# Mutations in an antibody Fv against a bacterial plasmid stabilization protein

The target was a bacterial plasmid stabilization protein: MYRIVLSERFQKELKKKIKQDPKLWQKVTKTLKLLSKDINHPSLRLHKLSGRNNWSVSVSKSYRIMINLDNGIIFCVKSGTHEEVY

The starting Fv, numbered sequentially along each chain, was: VH: QVQLVQSGAEVKKPGASVKVSCKASGYTFTDYSIHWVRQAPGQGLEWMGYINPKSGNTKYAQNFQDRVTMTRDTSISTAYMELSRLRSDDTAVYYCAREESILDFLQYFDYWGQGTTVTVSS VL: DIVMSQSPSSLSASVGDRVTITCKSSQSLSRSSYYFENLAWYQQKPGKSPKLLIYWVPGRASGVPDRFSGSGSGTDFTLTISSLQPEDFATYYCQQSSYGYTFGQGTKLEIK

Structure prediction before any mutation:
Amino acid sequence: MYRIVLSERFQKELKKKIKQDPKLWQKVTKTLKLLSKDINHPSLRLHKLSGRNNWSVSVSKSYRIMINLDNGIIFCVKSGTHEEVY
Amino acid sequence: QVQLVQSGAEVKKPGASVKVSCKASGYTFTDYSIHWVRQAPGQGLEWMGYINPKSGNTKYAQNFQDRVTMTRDTSISTAYMELSRLRSDDTAVYYCAREESILDFLQYFDYWGQGTTVTVSS
Amino acid sequence: DIVMSQSPSSLSASVGDRVTITCKSSQSLSRSSYYFENLAWYQQKPGKSPKLLIYWVPGRASGVPDRFSGSGSGTDFTLTISSLQPEDFATYYCQQSSYGYTFGQGTKLEIK
């Protein structure tokens, strides 16, 4: 089981997005719980990114979380729409 | 489906002890802390303490620390709260509640037992 | 220990009204590096156990209607019901968990 750590940037971005779309909060918390228990779950759509141990996981069709993996710890670095992240 | 089912109502005399059980189902019992919260008639919610079922570690509210014991039996997914030296003002509904513990930065009670009424009367 | 004070203690409102309940902590619930305070709101109907509505301030629990929203920071927090429904008759409690676990004294909401 992975330990989840939220960066300040991730928390700030998420707080702004929840104001615009309150339903996003439930989706994000469900994704984070799944990520902690089963990072390889198909619904996460885990995708390797450039840089050391950088990945993205899907929250919904339009929203992703960028993570960094390090020794059993998952650092949530930023989040956003596909356009905001890539 | 997450469920917390508590033992039945108790009537006790002052000076006695009561032990309330809370049987969990629908999730991995050792992944989530169990809290105990009481509510005296017509009053608000009062936090009593918690137990971490994996480690058995406890923390009690200061005003209960000398009278309360929280335990668990992981083989039957059951938490227990025992309150000793009962007084009439311990008459209350006692709830168990599950704390979100998968994400250690979230500390709220997402599921509650149905409550156990404890009446302390002479 | 942190004292949580709710206001008002009771309130009567009509179906369709916008209702605001406040919760004030005796000290700031902000912690270094956290943009969310560990403050939750619970609904309790007569004879029932409490039900989680709001957590981590703006987070809405699963199955909770959109009309419920939480806001606030530091010491001052609000629960808003944007259009009151008959099933919203209940007592509402805030709870902080930034420093231990403390409930507010409750706000009883009565439907006219």

Nothing here was measured experimentally; both the structures and the binding effects were computational predictions.

## Light G59V

Light G59V yielded a binder predicted to grip the target more firmly than the starting design. In CDR-L2, the glycine had grazed target W25, whereas the valine grazed target I18. Elsewhere, heavy L103 came to rest against target T29 and heavy L106 against target W25, while light Y55 lost its hydrogen bond and packing with target T29.

Valine adds a nonpolar side chain and restricts a backbone that glycine leaves flexible. Since its own contact was slight, the benefit may have come from how the loops settled. This mutant became the baseline.

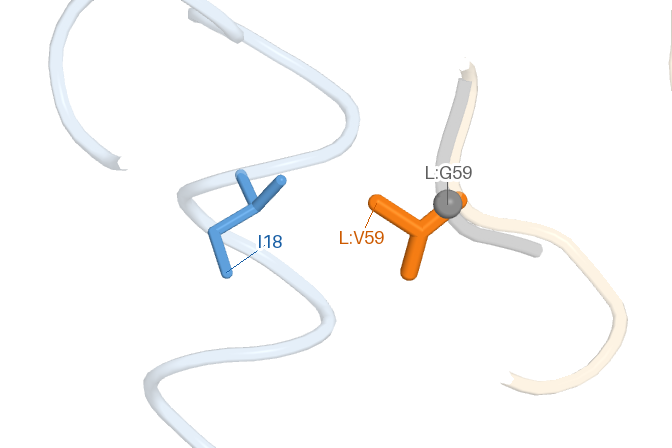
Light G59V near target I18, with the old binder laid onto the new pose, the old side chain in gray, the new one in orange and the target residue in blue. These views use one predicted model apiece and draw its polar contacts as dashes; the text goes by what most predictions agree on, which may be fewer bonds.

## Heavy F105V

As a result of heavy F105V, predicted affinity fell sharply. The phenylalanine, in CDR-H3, had lain against I4 and L6, hydrophobic strand residues of the target. With valine, the complex could not be modelled reliably. Valine is also nonpolar, but it probably lacked the reach and breadth to cover this patch. Heavy F105 stayed.

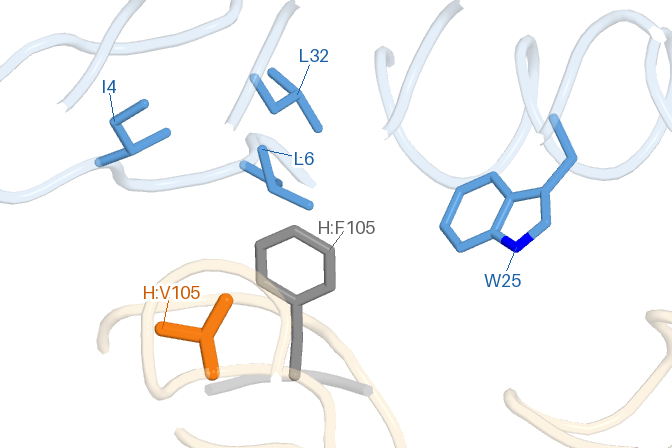
Heavy F105V with target I4, L6, W25 and L32.

## Heavy L106V

According to the structural model, heavy L106V decreased binding to the target. This CDR-H3 leucine had leaned on W25, in a target helix, and the mutant gave no dependable bound structure. A shorter side chain may have met the tryptophan ring less well, so the baseline kept its leucine.

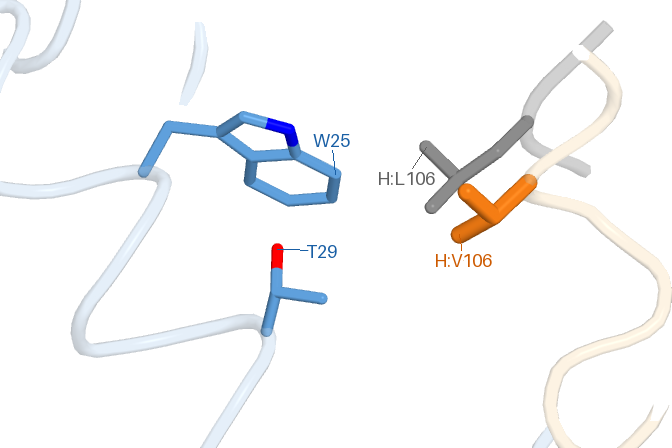
Heavy L106V with target W25 and T29.

## Light F36Y

With light F36Y, computed binding stayed about where it was. The CDR-L1 phenylalanine had packed against target Q11 and K15. Tyrosine lay against target L6 and Q11 and hydrogen-bonded to the L6 backbone. Heavy F105 also picked up target L32, and light W56 picked up target L6 and Q11, while heavy L103 left target T29.

A new hydrogen bond need not be a net gain, because its partners must give up bonds to water. The changes apparently balanced out, and the mutation was not carried forward.

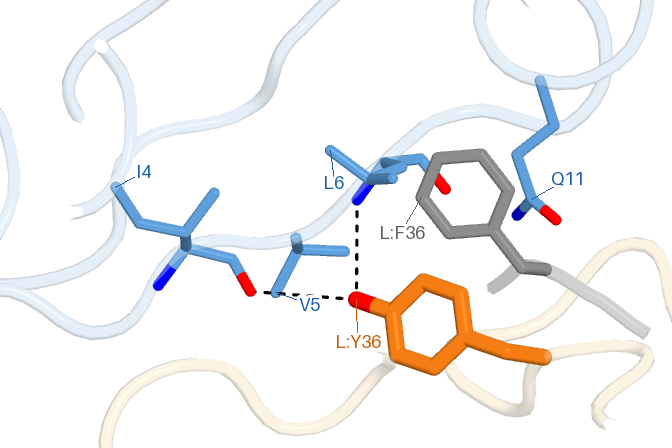
Light F36Y with target I4, V5, L6 and Q11, the old binder superimposed on the new pose.

## Heavy I102G

Predicted binding by the heavy I102G mutant trailed far behind that of the baseline. The CDR-H3 isoleucine had rested on target K33 and K37. Although lysine ends in a charge, its long carbon stem offers a surface for nonpolar packing. Glycine, which gave no trustworthy pose, has nothing to set against those stems and may also have loosened the loop. The baseline was unchanged.

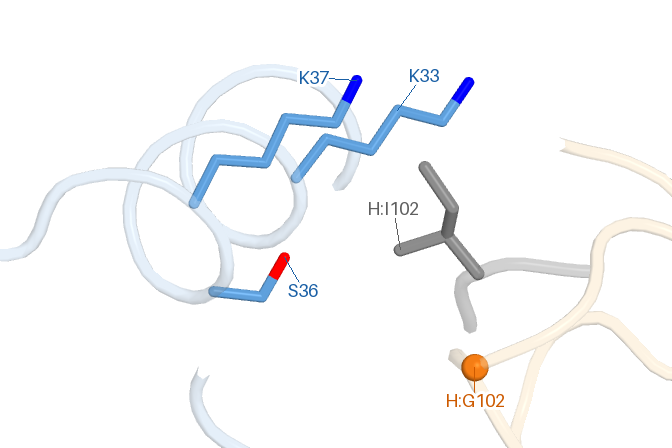
Heavy I102G with target K33, S36 and K37.

## Light S33G

Light S33G produced a binder expected to hold the target far more firmly than the baseline did. The CDR-L1 serine had only brushed target E8 and Q11, whereas the glycine made a backbone hydrogen bond to Q11. Heavy I102 gained packing against target M1, and heavy L106 eased away from target W25.

Glycine can adopt backbone angles that are costly for other residues, which plausibly let the loop fit the target helix better. The mutation joined light G59V in the baseline.

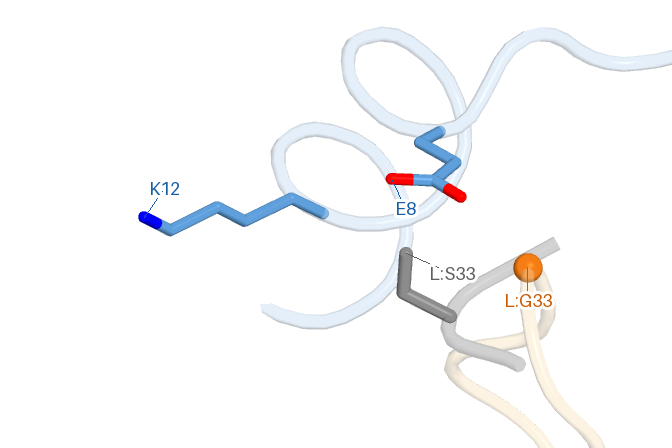
Light S33G with target E8 and K12.

## Heavy L106I

Following heavy L106I, modelled affinity dropped steeply. In this baseline the leucine only skimmed target W25. Isoleucine packed against it, and heavy E100 gained packing with target K33, so the contacts did not explain the loss. Isoleucine branches closer to the backbone than leucine and may have suited this loop arrangement poorly. The mutant was set aside.

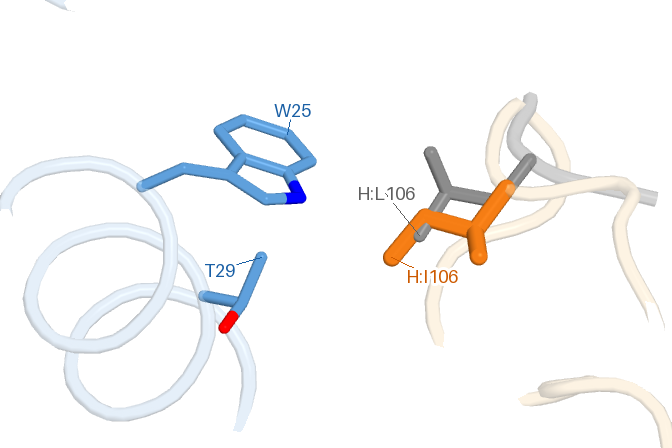
Heavy L106I with target W25 and T29.

## Heavy L103Y + heavy F105S + light W56V

In the model, heavy L103Y + heavy F105S + light W56V greatly reduced binding. Heavy L103, in CDR-H3, had nestled among target I4, T29, L32 and K33. Heavy F105 had covered target I4 and L6, and light W56, in CDR-L2, had met target L6, L14 and W25. The mutant could not be placed on the target with confidence.

Tyrosine may have crowded the leucine's site, while serine and valine offered much less nonpolar surface than the rings they replaced. The loss could not be assigned to any one mutation, and none was kept.

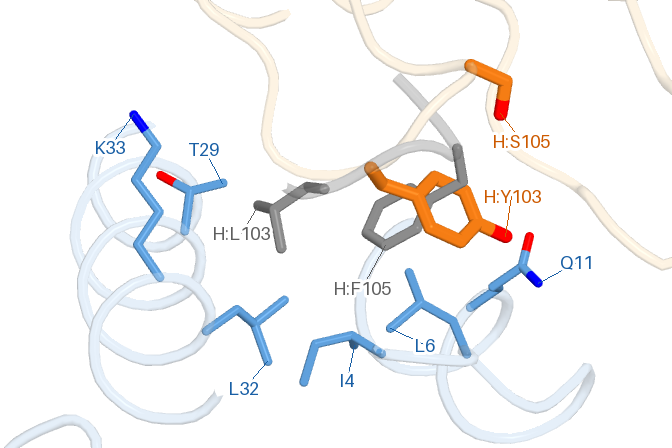
Heavy L103Y + heavy F105S with target I4, L6, Q11, T29, L32 and K33.

## Heavy L106M

With heavy L106M, predicted binding went down markedly. Where leucine had lightly touched target W25, the longer methionine lay against both W25 and T29, but light V59 lost its packing with target I18. That loss, or the cost of ordering a flexible side chain, may have outweighed the added contact. The baseline stood.

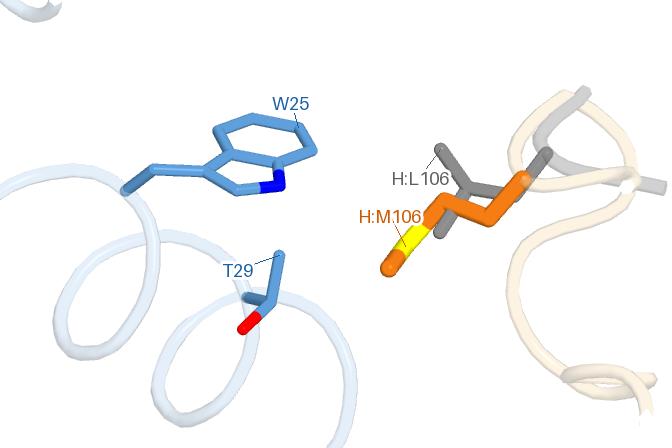
Heavy L106M with target W25 and T29.

## Heavy I102P

Computed binding by the heavy I102P mutant fell far short of the baseline's. Isoleucine had been in contact with target M1, K33 and K37, and proline gave no reliable bound arrangement. Proline stiffens a backbone whereas glycine frees it, yet both fared badly here. The simplest inference was that the position needed a projecting nonpolar side chain, although either residue could also have distorted the loop. Heavy I102 was retained.

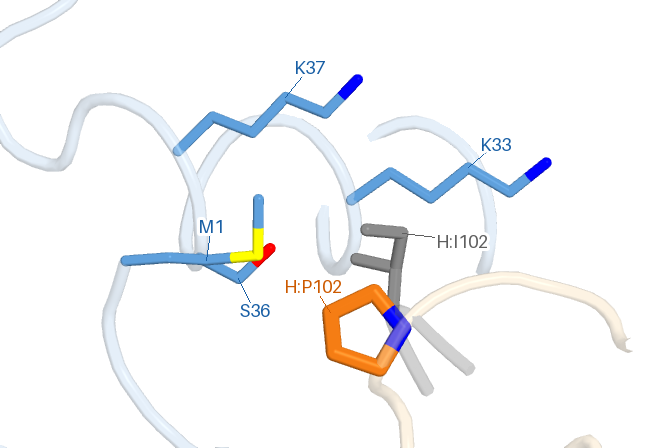
Heavy I102P with target M1, K33, S36 and K37.

## Heavy K54N + heavy L106I + light P58D

Heavy K54N + heavy L106I + light P58D gave a binder predicted to grip the target more firmly than the baseline. Light P58, in CDR-L2, had made no lasting contact, but the aspartate formed salt bridges with target K15 and K19 and packed against K19. Heavy I106 settled onto target W25, which leucine had merely grazed. Heavy position 54, in CDR-H2, had no stable contact before or after.

Elsewhere, heavy D31 gained a salt bridge to target K33, heavy E100 packed against that same lysine, and heavy Y108 hydrogen-bonded to target W25. Light G33 lost its backbone bond to target Q11, and light F36 withdrew from target K15 and I18.

Pairing an acid with the target's lysines was a plausible source of the gain, especially as heavy L106I alone had done badly. However, light P58D was never tested alone, and heavy K54N also made the binder less positive. All three mutations entered the baseline.

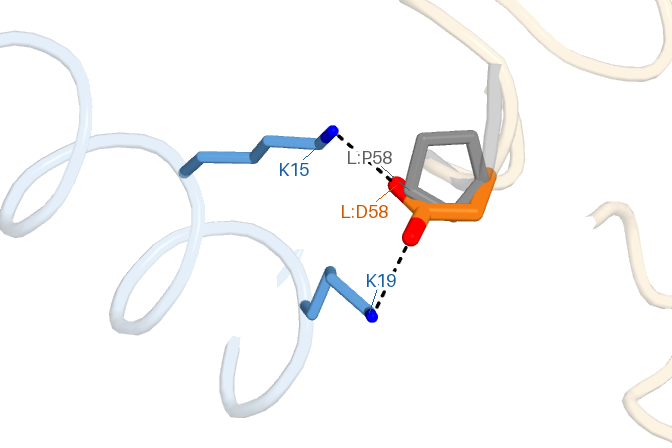
Light P58D with target K15 and K19, the old binder superimposed on the new pose.

## Heavy T28E + light W56E + light V59D

As a result of heavy T28E + light W56E + light V59D, expected affinity decreased greatly. Heavy T28, in CDR-H1, had brushed target K37, and the glutamate found no steady partner. Light E56 kept the backbone hydrogen bond to target K15 and the packing with W25, but lost target I18. Light D59 traded valine's packing against target K15, I18 and K19 for salt bridges to those lysines.

Heavy F105 shifted from target I4 to W25, light F36 shifted from target L6 to K15, and heavy I106 reached target T29. Heavy D31 lost its salt bridge to target K33.

The new salt bridges may not have repaid the lost nonpolar packing, and acids clustered around light D58 could have repelled one another. The individual effects could not be separated, and the baseline remained as it was.

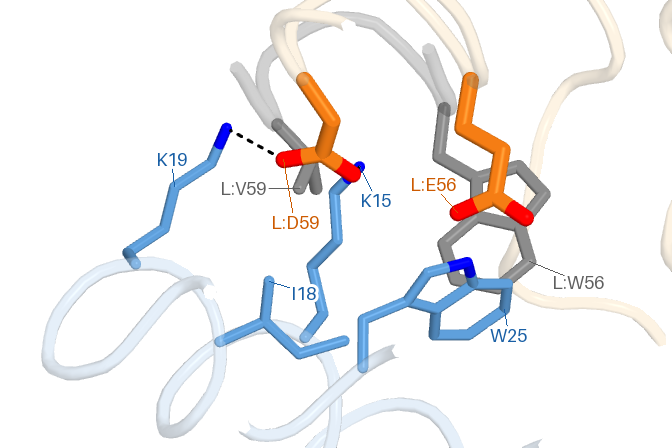
Light W56E + light V59D with target K15, I18, K19 and W25.

## Heavy I106W

The structural model indicated that heavy I106W weakened binding severely. Isoleucine had packed only against target W25, whereas tryptophan also reached target L6 and L32. Heavy Y32 gained packing with target K33, and light G33 regained its backbone bond to target Q11. However, target K33 lost its salt bridge with heavy D31 and its packing with heavy E100, and heavy I102 left target M1.

The bulky ring probably made room for itself at the expense of other parts of the interface. Isoleucine stayed.

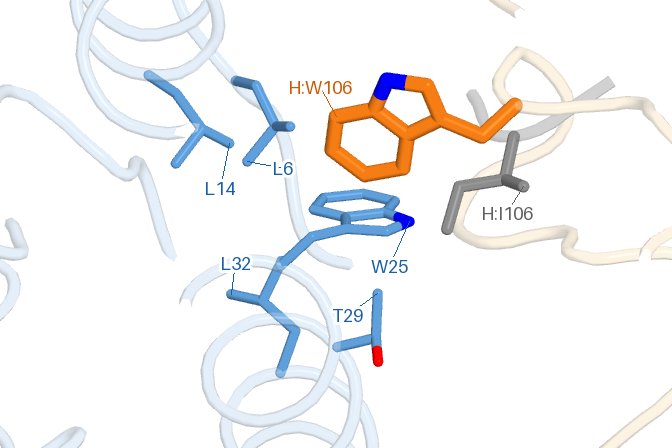
Heavy I106W with target L6, L14, W25, T29 and L32.

## Heavy T28I + heavy I102L + light V59T

With heavy T28I + heavy I102L + light V59T, modelled binding went down. Heavy I28 grazed target K37, just as threonine had. Heavy L102 kept target K33 and K37 but lost M1, and heavy E100 no longer packed against target K33. Light T59 only skimmed target K15 and I18, where valine had pressed against both and K19.

Leucine rearranges isoleucine's atoms, and threonine replaces a valine methyl with a hydroxyl. Either small change could have loosened the fit, but neither was isolated. The mutant was dropped.

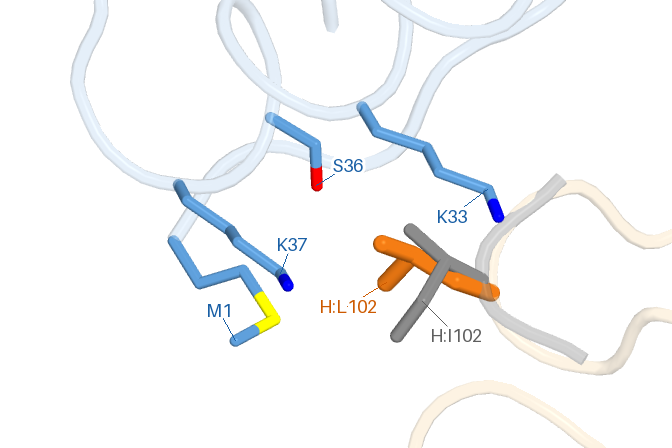
Heavy I102L with target M1, K33, S36 and K37.

## Light W56M

Predicted binding by the light W56M mutant lagged far behind that of the baseline. Methionine preserved tryptophan's backbone hydrogen bond to target K15 and its packing with target I18 and W25, and it added packing with K15. These local contacts did not account for the loss.

The heavy chain's contacts changed, though. Heavy E100 moved its packing from target K33 to T29, heavy I102 exchanged target M1 for W25 and T29, and heavy D31 lost its salt bridge to target K33. The broad, rigid tryptophan may therefore have helped seat the whole Fv. It was kept.

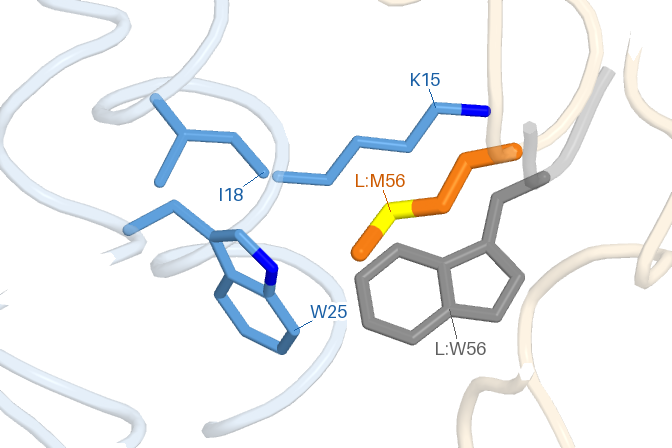
Light W56M with target K15, I18 and W25.

## Light Y35Q

Light Y35Q yielded a binder computed to hold the target less firmly than the baseline. The CDR-L1 tyrosine had stretched along a target helix, over E8, Q11, K12 and K15. Glutamine retained the packing with target E8 and Q11 and the backbone hydrogen bond to Q11. It added a hydrogen bond to target E8 but gave up K12 and K15. The ring's wider coverage seemed to be worth more than the new polar contact, and tyrosine remained.

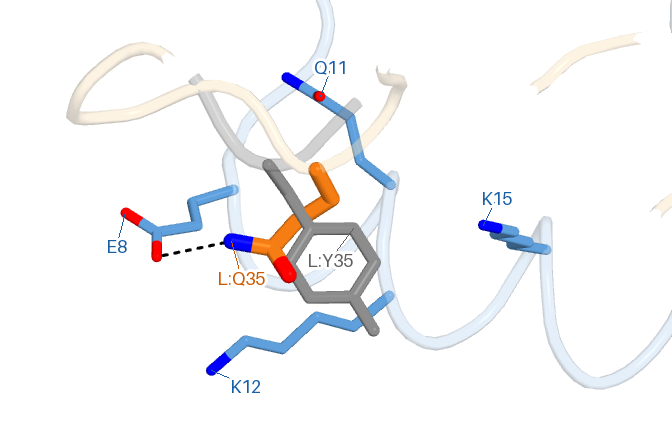
Light Y35Q with target E8, Q11, K12 and K15.

## Heavy D104T

After heavy D104T, predicted affinity held roughly steady. The CDR-H3 aspartate had formed a salt bridge with target R3. Threonine made no persistent contact, and heavy F105 lost its packing with target I4. The bridge may have contributed little overall, since charged groups are also well stabilized by water. The mutation was not adopted.

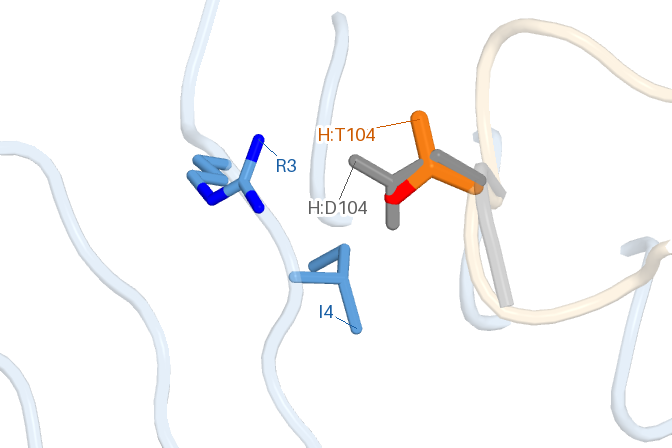
Heavy D104T with target R3 and I4.

## The final design

The best design in the series carried heavy K54N + heavy L106I + light S33G + light P58D + light V59 from the G59V mutation. It was predicted to bind far better than the starting design, and its interface was modelled with confidence.

Its sequence was: VH: QVQLVQSGAEVKKPGASVKVSCKASGYTFTDYSIHWVRQAPGQGLEWMGYINPNSGNTKYAQNFQDRVTMTRDTSISTAYMELSRLRSDDTAVYYCAREESILDFIQYFDYWGQGTTVTVSS VL: DIVMSQSPSSLSASVGDRVTITCKSSQSLSRSGYYFENLAWYQQKPGKSPKLLIYWVDVRASGVPDRFSGSGSGTDFTLTISSLQPEDFATYYCQQSSYGYTFGQGTKLEIK

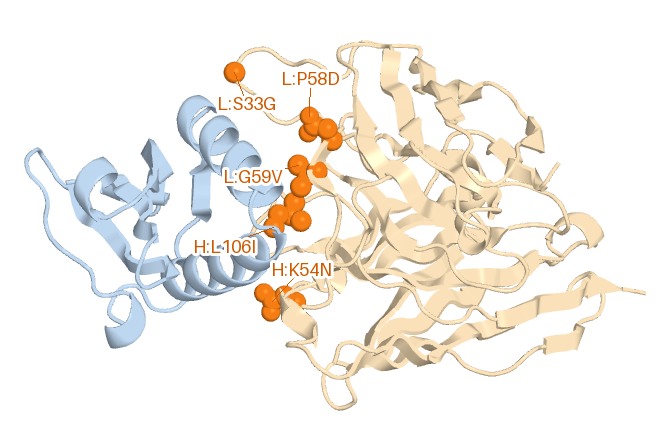
The whole final complex, with the target in pale blue, the binder in pale orange and the side chains that differ from the start as orange spheres.

## What this target wants from a binder

The predictions favored a hydrophobic CDR-H3, with heavy I102 against target M1, K33 and K37, heavy L103 among target I4, T29, L32 and K33, and the ring of heavy F105 over target I4 and L6. On the light chain they favored large aromatics, with W56 against target I18 and W25 and Y35 along the helix from target E8 to K15. They also preferred a flexible glycine at light 33 and a small nonpolar valine at light 59.

Around this core, the best model paired acids with lysines: light D58 with target K15 and K19, heavy D31 with target K33 and K37, and heavy E100 with target K33. None of these acids was tested alone. Heavy 104 tolerated threonine in place of its acid, and light 36 accepted phenylalanine or tyrosine.

Heavy 106, beside target W25, did best with a medium-sized branched side chain. Valine, methionine and tryptophan all lowered predicted binding, and isoleucine was favored only together with heavy K54N + light P58D. The predictions also argued against glycine or proline at heavy 102, against replacing the rings at heavy 105, light 35 or light 56, and against giving up nonpolar packing for extra salt bridges or hydrogen bonds.